The target is a plasmid stabilization protein, possibly a single domain of it. The binding site lies across its helices and extends onto the edge of a neighbouring strand.

Target sequence: MTIQWSLAAQRDLVRLADFLKPVNPRAAAQVVHNIIAAVEKLADFPELAPRIEGQDDRDIRSLMIGDYNLHYEIKGDSLLIVRIWHGREDR

Starting minibinder, 91 residues: SLSYLEILDLLNDEEINAIFNFAVRFDPSLRGSFGSAEEVREYIRSVLEKVEAGEQGADGRLTTKEAILFIAMAQFDRYFRAGRPEDLINN

Co-folded model of the target and the binder:
Amino acid sequence: MTIQWSLAAQRDLVRLADFLKPVNPRAAAQVVHNIIAAVEKLADFPELAPRIEGQDDRDIRSLMIGDYNLHYEIKGDSLLIVRIWHGREDR
Amino acid sequence: SLSYLEILDLLNDEEINAIFNFAVRFDPSLRGSFGSAEEVREYIRSVLEKVEAGEQGADGRLTTKEAILFIAMAQFDRYFRAGRPEDLINN
């Protein structure tokens, strides 16, 4: 599977790292590392997370990584990282 | 206000290496990927050009390696805009 990051997901990860860094810079770096590691695992296990219901013809899934949610789409041989947010950010 | 591309041109080799060290903290497999600060700078430049094009309607999707370098640059920019780039170096 080829992994791609949408512009929105790129911005989401920057925003999440920026939010944490003033409070706990080491934890911010570890969160980013953990998200990257989980995304790289998806290349081998693209169906790791359950599909999100209510999507008609798109295979969109939500993966939990600690307190963070990652939405991704499987389309053919590609896996697109769509959004990332903290569990309390109701996104 | 300065764009990421404009900030990149102002950085010396020590600052470029600091950005790369952030990237390695996010993904240690990047260690040894570049032979010089010049190579890192040019890779970051190509990534930032791709992101800027995406903001203008072109395809701005990044690979994981590209996304990591973009996020590392964005983290450095946060300290640069705050006037505290030494915080990244001094830990």
């Amino acid at each position: 599977m080829t992994i791609q990051w949408s512009l929105a997901a790129q911005r989401d990860l920057v925003r999440l790292a920026d939010f944490l860094k003033p409070v706990n810079p080491r934890a911010a770096a570890q969160v980013v590392h953990n998200i990257i590691a989980a995304v790289e695992k998806l290349a081998d296990f693209p169906e790791l997370a359950p599909r999100i219901e209510g999507q008609d013809d798109r295979d969109i899934r939500s993966l939990m990584i600690g307190d963070y949610n990652l939405h991704y789409e499987i389309k053919g041989d590609s896996l697109l990282i769509v959004r990332i947010w903290h569990g309390r950010e109701d996104r | 206000s300065l764009s990421y591309l404009e900030i990149l041109d102002l950085l010396n080799d020590e600052e470029i290496n600091a950005i790369f060290n952030f990237a390695v903290r996010f993904d240690p497999s990047l260690r040894g990927s570049f032979g010089s600060a010049e190579e890192v700078r040019e890779y970051i430049r190509s990534v930032l050009e791709k992101v800027e094009a995406g903001e203008q309607g072109a395809d701005g999707r990044l690979t994981t390696k590209e996304a990591i370098l973009f996020i590392a640059m964005a983290q450095f920019d946060r300290y640069f805009r705050a006037g505290r780039p030494e915080d990244l170096i001094n830990n």

In the starting design, binder helix 4 lay along target Trp5, Gln10, Leu13, Val14, Asp18 and Ile36. Helix 2 met target Ala29, Val32 and His33, and binder Leu62, in a loop, paired its backbone with that of target Trp5. All structures and binding outcomes here were predicted computationally, and none was measured. Each round made one mutation in the template, meaning the best design up to that point.

## Round 1: Q75R

Predicted affinity fell sharply with Q75R in helix 4, and the starting design remained the template. Binder Gln75 had brushed target Val14, Ala17, Asp18 and Lys21. Arginine grazed only Lys21, and binder Asp27 lost its packing against target Ile36. A longer, positive side chain may be unwelcome beside that lysine.

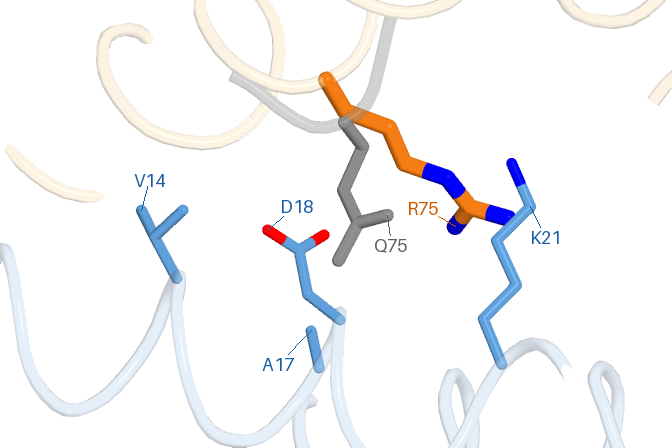
Q75R near target Val14, Ala17, Asp18 and Lys21, with the old side chain in gray, the new one in orange and target residues in blue. The close-ups each come from a single predicted structure, whose polar contacts are dashed; the text follows the consensus of the predictions, so the two can differ.

## Round 2: T64I

T64I, early in helix 4, was expected to give a much weaker binder and was dropped. Binder Thr64 had hydrogen-bonded to target Trp5, whereas the variant could not be placed reliably on the target. Isoleucine keeps threonine's branching but is larger and has no hydroxyl, so either the missing bond or crowding could be responsible.

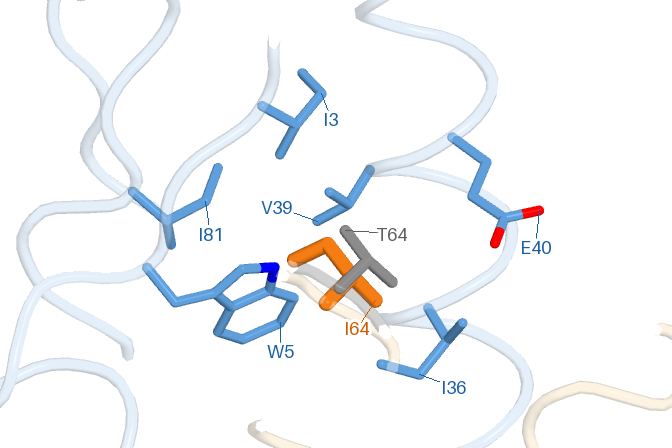
T64I overlaid on the template's pose, near target Ile3, Trp5 and Ile36.

## Round 3: F26V

With F26V in helix 2, predicted affinity rose greatly, and the variant became the template. Valine preserved the packing against target Ala29 and Val32 and the backbone hydrogen bond to His33. Binder Phe22 now settled against target Pro25, Ala28 and Ala29, although binder Asp27 came away from target Ile36. The smaller side chain probably let helix 2 sit so that Phe22, one turn away, could reach the surface.

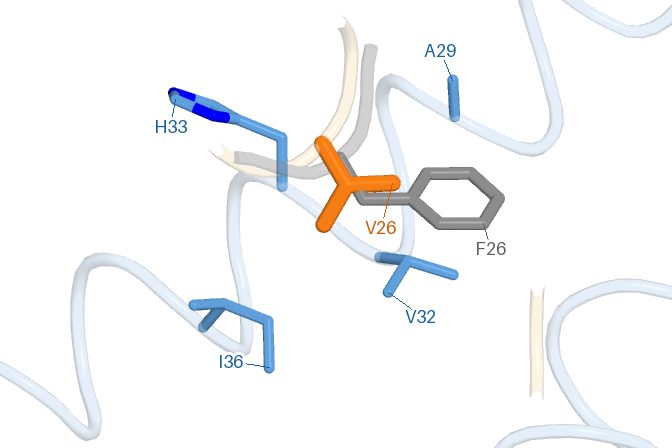
F26V with target Ala29, Val32, His33 and Ile36.

## Round 4: F22M

F22M in helix 2 lowered predicted affinity steeply and was not kept. The ring of binder Phe22 had covered target Pro25, Ala28 and Ala29, while methionine only skimmed target Lys21. Binder Arg25 also drew away from target Arg26 and Ala29. A flexible chain seems a poor substitute for a flat ring on this patch of small nonpolar residues.

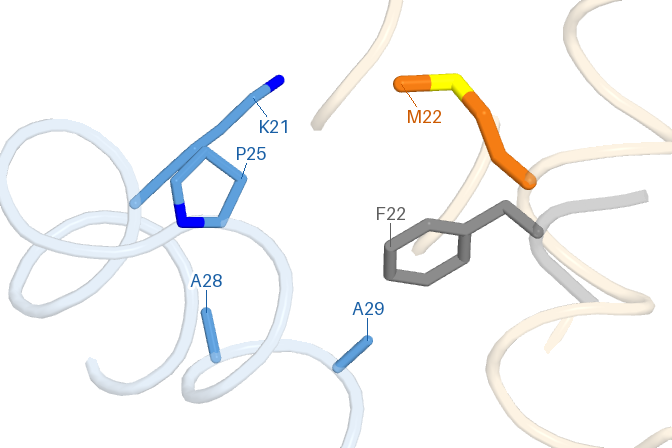
F22M with target Lys21, Pro25, Ala28 and Ala29.

## Round 5: N91D

N91D, at the binder's C-terminus, left predicted affinity essentially level, so the template stood. Asparagine had rested against target Pro25, and aspartate instead formed a salt bridge with target Arg26. A charge pair at a chain end may earn little, since it competes with water and restrains a mobile residue.

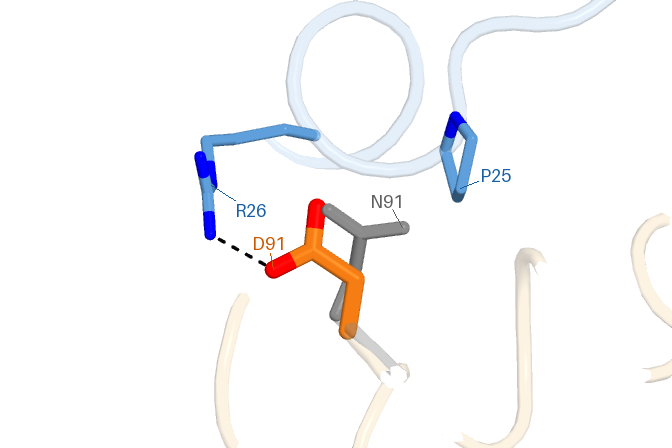
N91D beside target Pro25 and Arg26.

## Round 6: I68Y

A far weaker binder was predicted for I68Y in helix 4, and it was set aside. Binder Ile68 had packed against target Ile36, but with tyrosine no dependable binding geometry emerged. The large, polar-tipped ring probably could not reproduce the fit between the two aliphatic side chains.

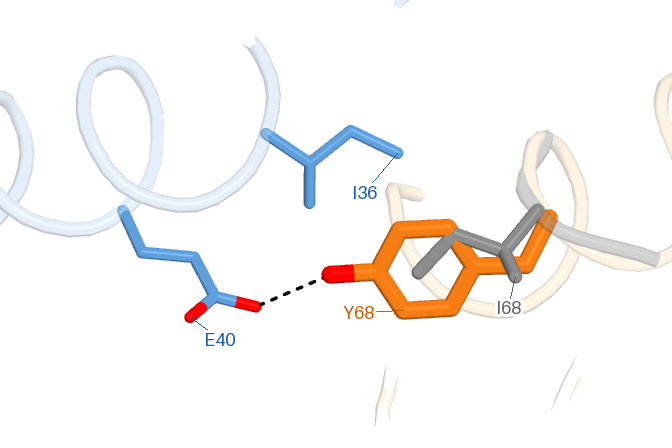
I68Y beside target Ile36 and Glu40.

## Round 7: A74G

A74G in helix 4 made little difference to predicted affinity and was not adopted. The methyl of binder Ala74 had leaned on target Val14. Glycine hardly reached that residue, and binder Ile71 lost its contact with it too. This packing appears to have contributed little.

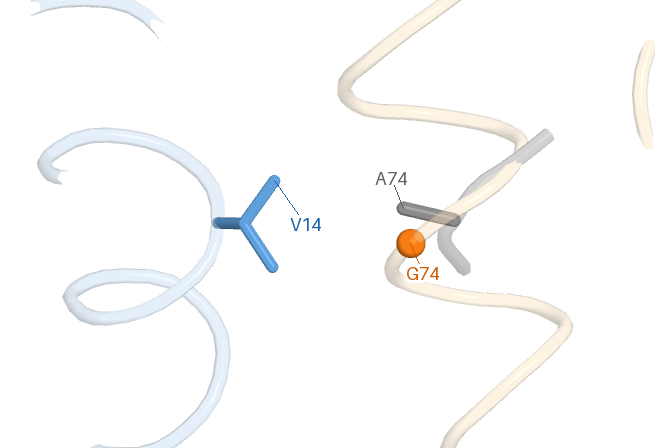
A74G opposite target Val14.

## Round 8: R78S

Predicted affinity held about steady with R78S, farther along helix 4, and the template kept arginine. The salt bridge to target Asp18 gave way to a hydrogen bond and packing with target Lys21, which binder Tyr79 also engaged. Binder Phe22 and Arg25 meanwhile lost some packing. The new contacts may have roughly repaid the losses.

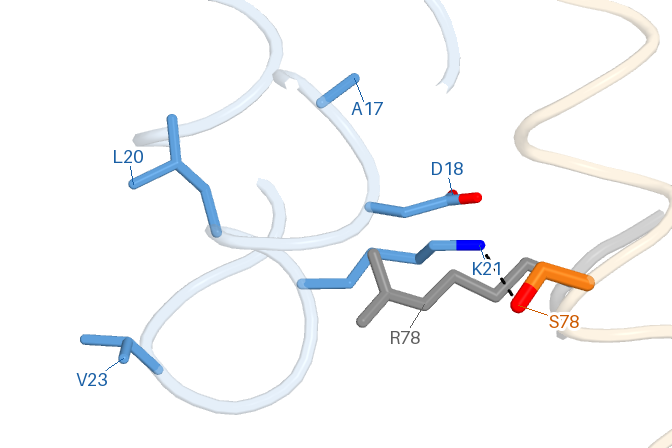
R78S among target Ala17, Asp18, Lys21 and Val23.

## Round 9: I68L

I68L in helix 4 caused a large fall in predicted affinity and was discarded. Leucine gave up the packing against target Ile36 and only grazed Val32. Binder Phe22 lost target Pro25 and Ala28, and new contacts elsewhere with target Lys21 and His33 did not compensate. Because leucine and isoleucine are isomers, the result suggests that this position depends on shape as well as hydrophobicity.

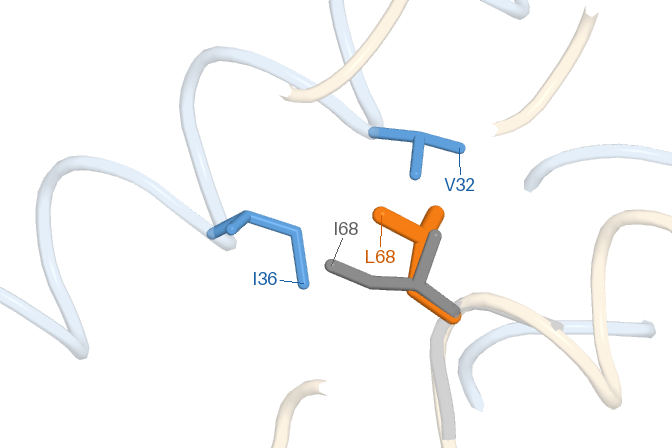
I68L with target Val32 and Ile36.

## Round 10: F22I

The helix 2 variant F22I was expected to bind much more weakly, so Phe22 stayed. Isoleucine made no lasting contact with the target, and binder Arg25 and Val26 both lost their packing against target Ala29. Binder Gln75 gained a hydrogen bond to target Lys21, apparently too little to offset this. The short, branched side chain probably could not span the patch that the ring had covered.

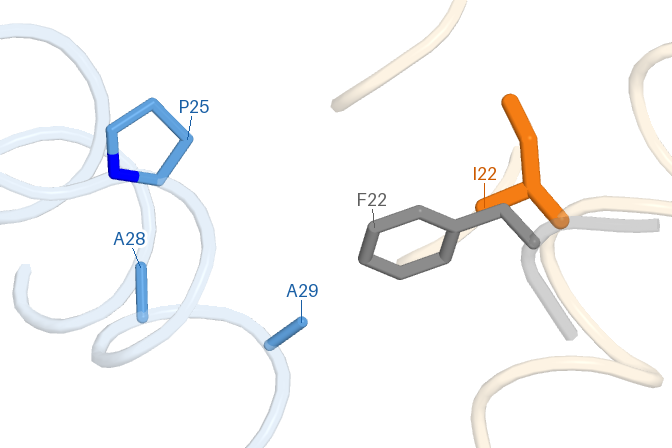
F22I facing target Pro25, Ala28 and Ala29.

## Round 11: F22Y

Predicted affinity fell with F22Y, leaving the template unchanged. Tyrosine only lightly touched target Ala29 and Val32, in place of phenylalanine's packing across Pro25, Ala28 and Ala29. Binder Arg25 and Val26 lost contacts, while Gln75 and Tyr79 engaged target Lys21. The added hydroxyl may have displaced the ring, being costly to bury against a nonpolar surface.

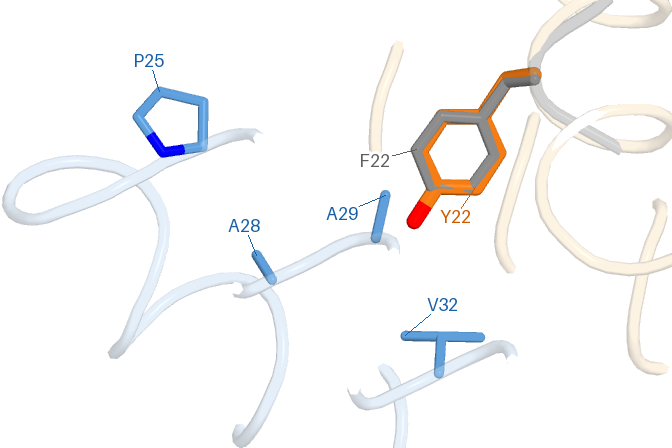
F22Y with target Pro25, Ala28, Ala29 and Val32.

## Round 12: F70Y

F70Y in helix 4 was expected to bind about as well as the template and was not carried forward. Both rings packed against target Gln10 and Val14. Unlike binder position 22, this site seems to have room for a hydroxyl, perhaps because it can point toward water.

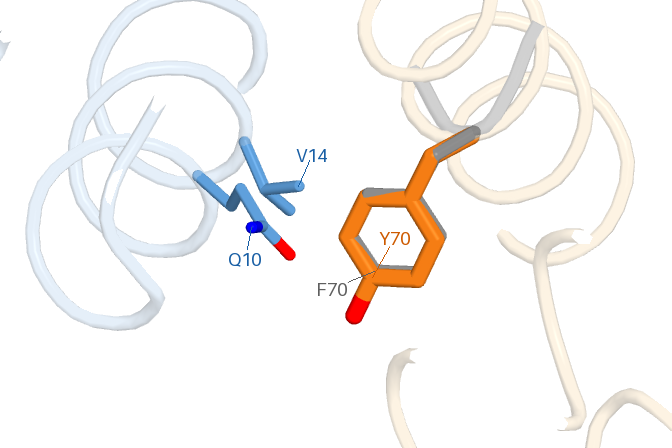
F70Y against target Gln10 and Val14.

## Round 13: F22L

F22L in helix 2 gave a weaker predicted binder and was dropped. Leucine found no stable contact with the target, and binder Arg25 lost its packing against target Ala29. Together with the methionine, isoleucine and tyrosine variants, this suggests that the patch favors a side chain that is both flat and wholly nonpolar.

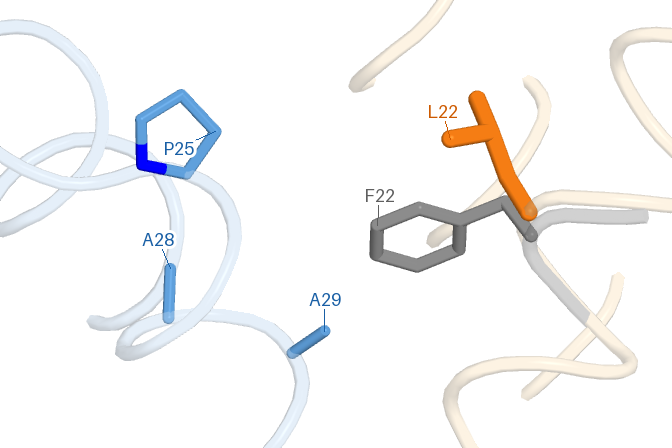
F22L facing target Pro25, Ala28 and Ala29.

## Round 14: T64W

Predicted affinity dropped heavily with T64W in helix 4, so threonine was retained. Binder Thr64 had hydrogen-bonded to target Trp5 and packed against Ile36, while the variant's placement was too uncertain to assign contacts. As with isoleucine, a bulkier residue lacking the hydroxyl appears not to suit this spot.

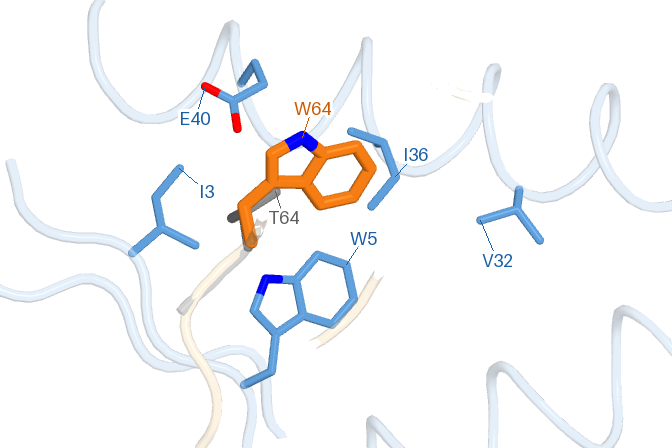
T64W overlaid on the template's pose, near target Trp5, Val32 and Ile36.

## Round 15: I71V

I71V, in the middle of helix 4, was expected to give a stronger binder and became the template. Isoleucine had packed against target Leu13 and Val14. Valine kept only Leu13, but binder Thr64 gained packing against target Trp5. Removing one carbon may have let the helix seat more closely.

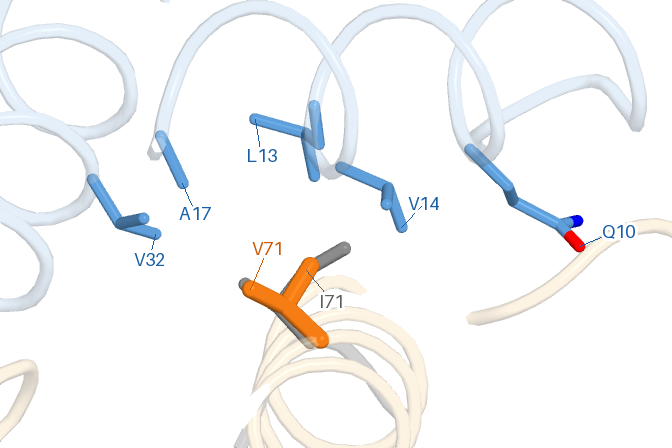
I71V among target Gln10, Leu13, Val14 and Ala17.

## Round 16: R78A

R78A in helix 4 reduced predicted affinity and was not kept. Binder Arg78 had formed a salt bridge with target Asp18 and packed against Asp18 and Val23. Alanine scarcely reached target Asp18 and Lys21, and binder Thr64 lost its packing against target Trp5. Serine had been tolerated in the earlier template, so this position may need a polar contact, which alanine cannot supply.

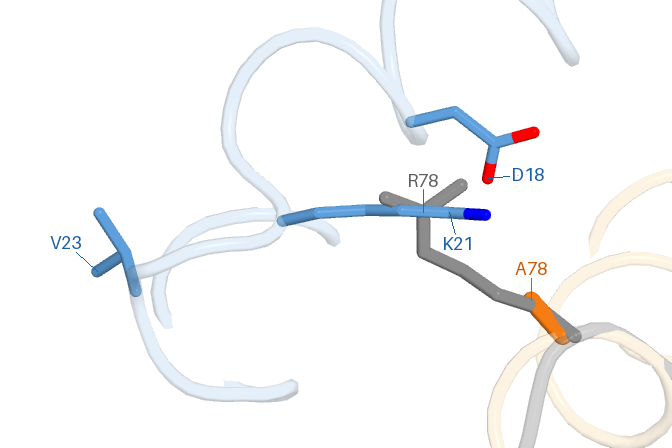
R78A with target Asp18, Lys21 and Val23.

## The resulting design

The best design overall carried F26V and I71V, and its predicted affinity was far above that of the start. Its interface was modelled with confidence.

Final sequence: SLSYLEILDLLNDEEINAIFNFAVRVDPSLRGSFGSAEEVREYIRSVLEKVEAGEQGADGRLTTKEAILFVAMAQFDRYFRAGRPEDLINN

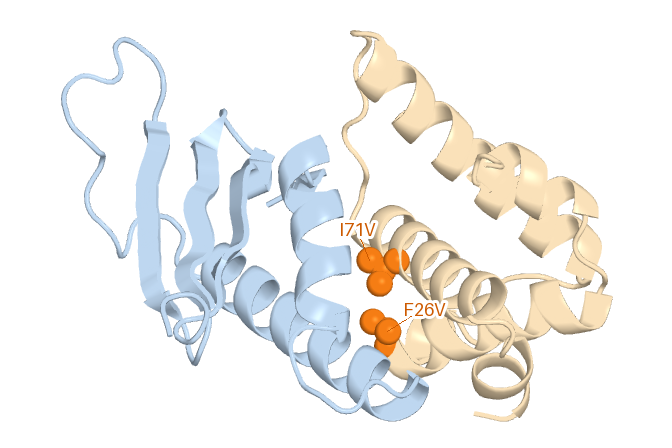
The final complex, with the target in pale blue, the binder in pale orange and the side chains changed by F26V and I71V as orange spheres.

## What the target wants from a binder

The predictions favor two binder helices fitted closely to a largely nonpolar surface. On helix 2, they favor phenylalanine at position 22 over target Pro25, Ala28 and Ala29, with a compact valine at 26. On helix 4, they favor threonine at 64 to hydrogen-bond with target Trp5, isoleucine at 68 against target Ile36, and valine at 71 against target Leu13. Position 78 did best with a polar side chain able to engage target Asp18 or Lys21. Binder Gly60 and Leu62 added backbone hydrogen bonds to target Gln10 and Trp5, though neither was varied.

The predictions argue against bulky residues at binder position 64, leucine or tyrosine at 68, aliphatic residues or tyrosine at 22, arginine at 75 and alanine at 78. Positions 70, 74 and 91 tolerated the modest changes tried. Both gains came from smaller side chains and coincided with new packing by another residue, so a mutation is best judged by its effect on the whole interface.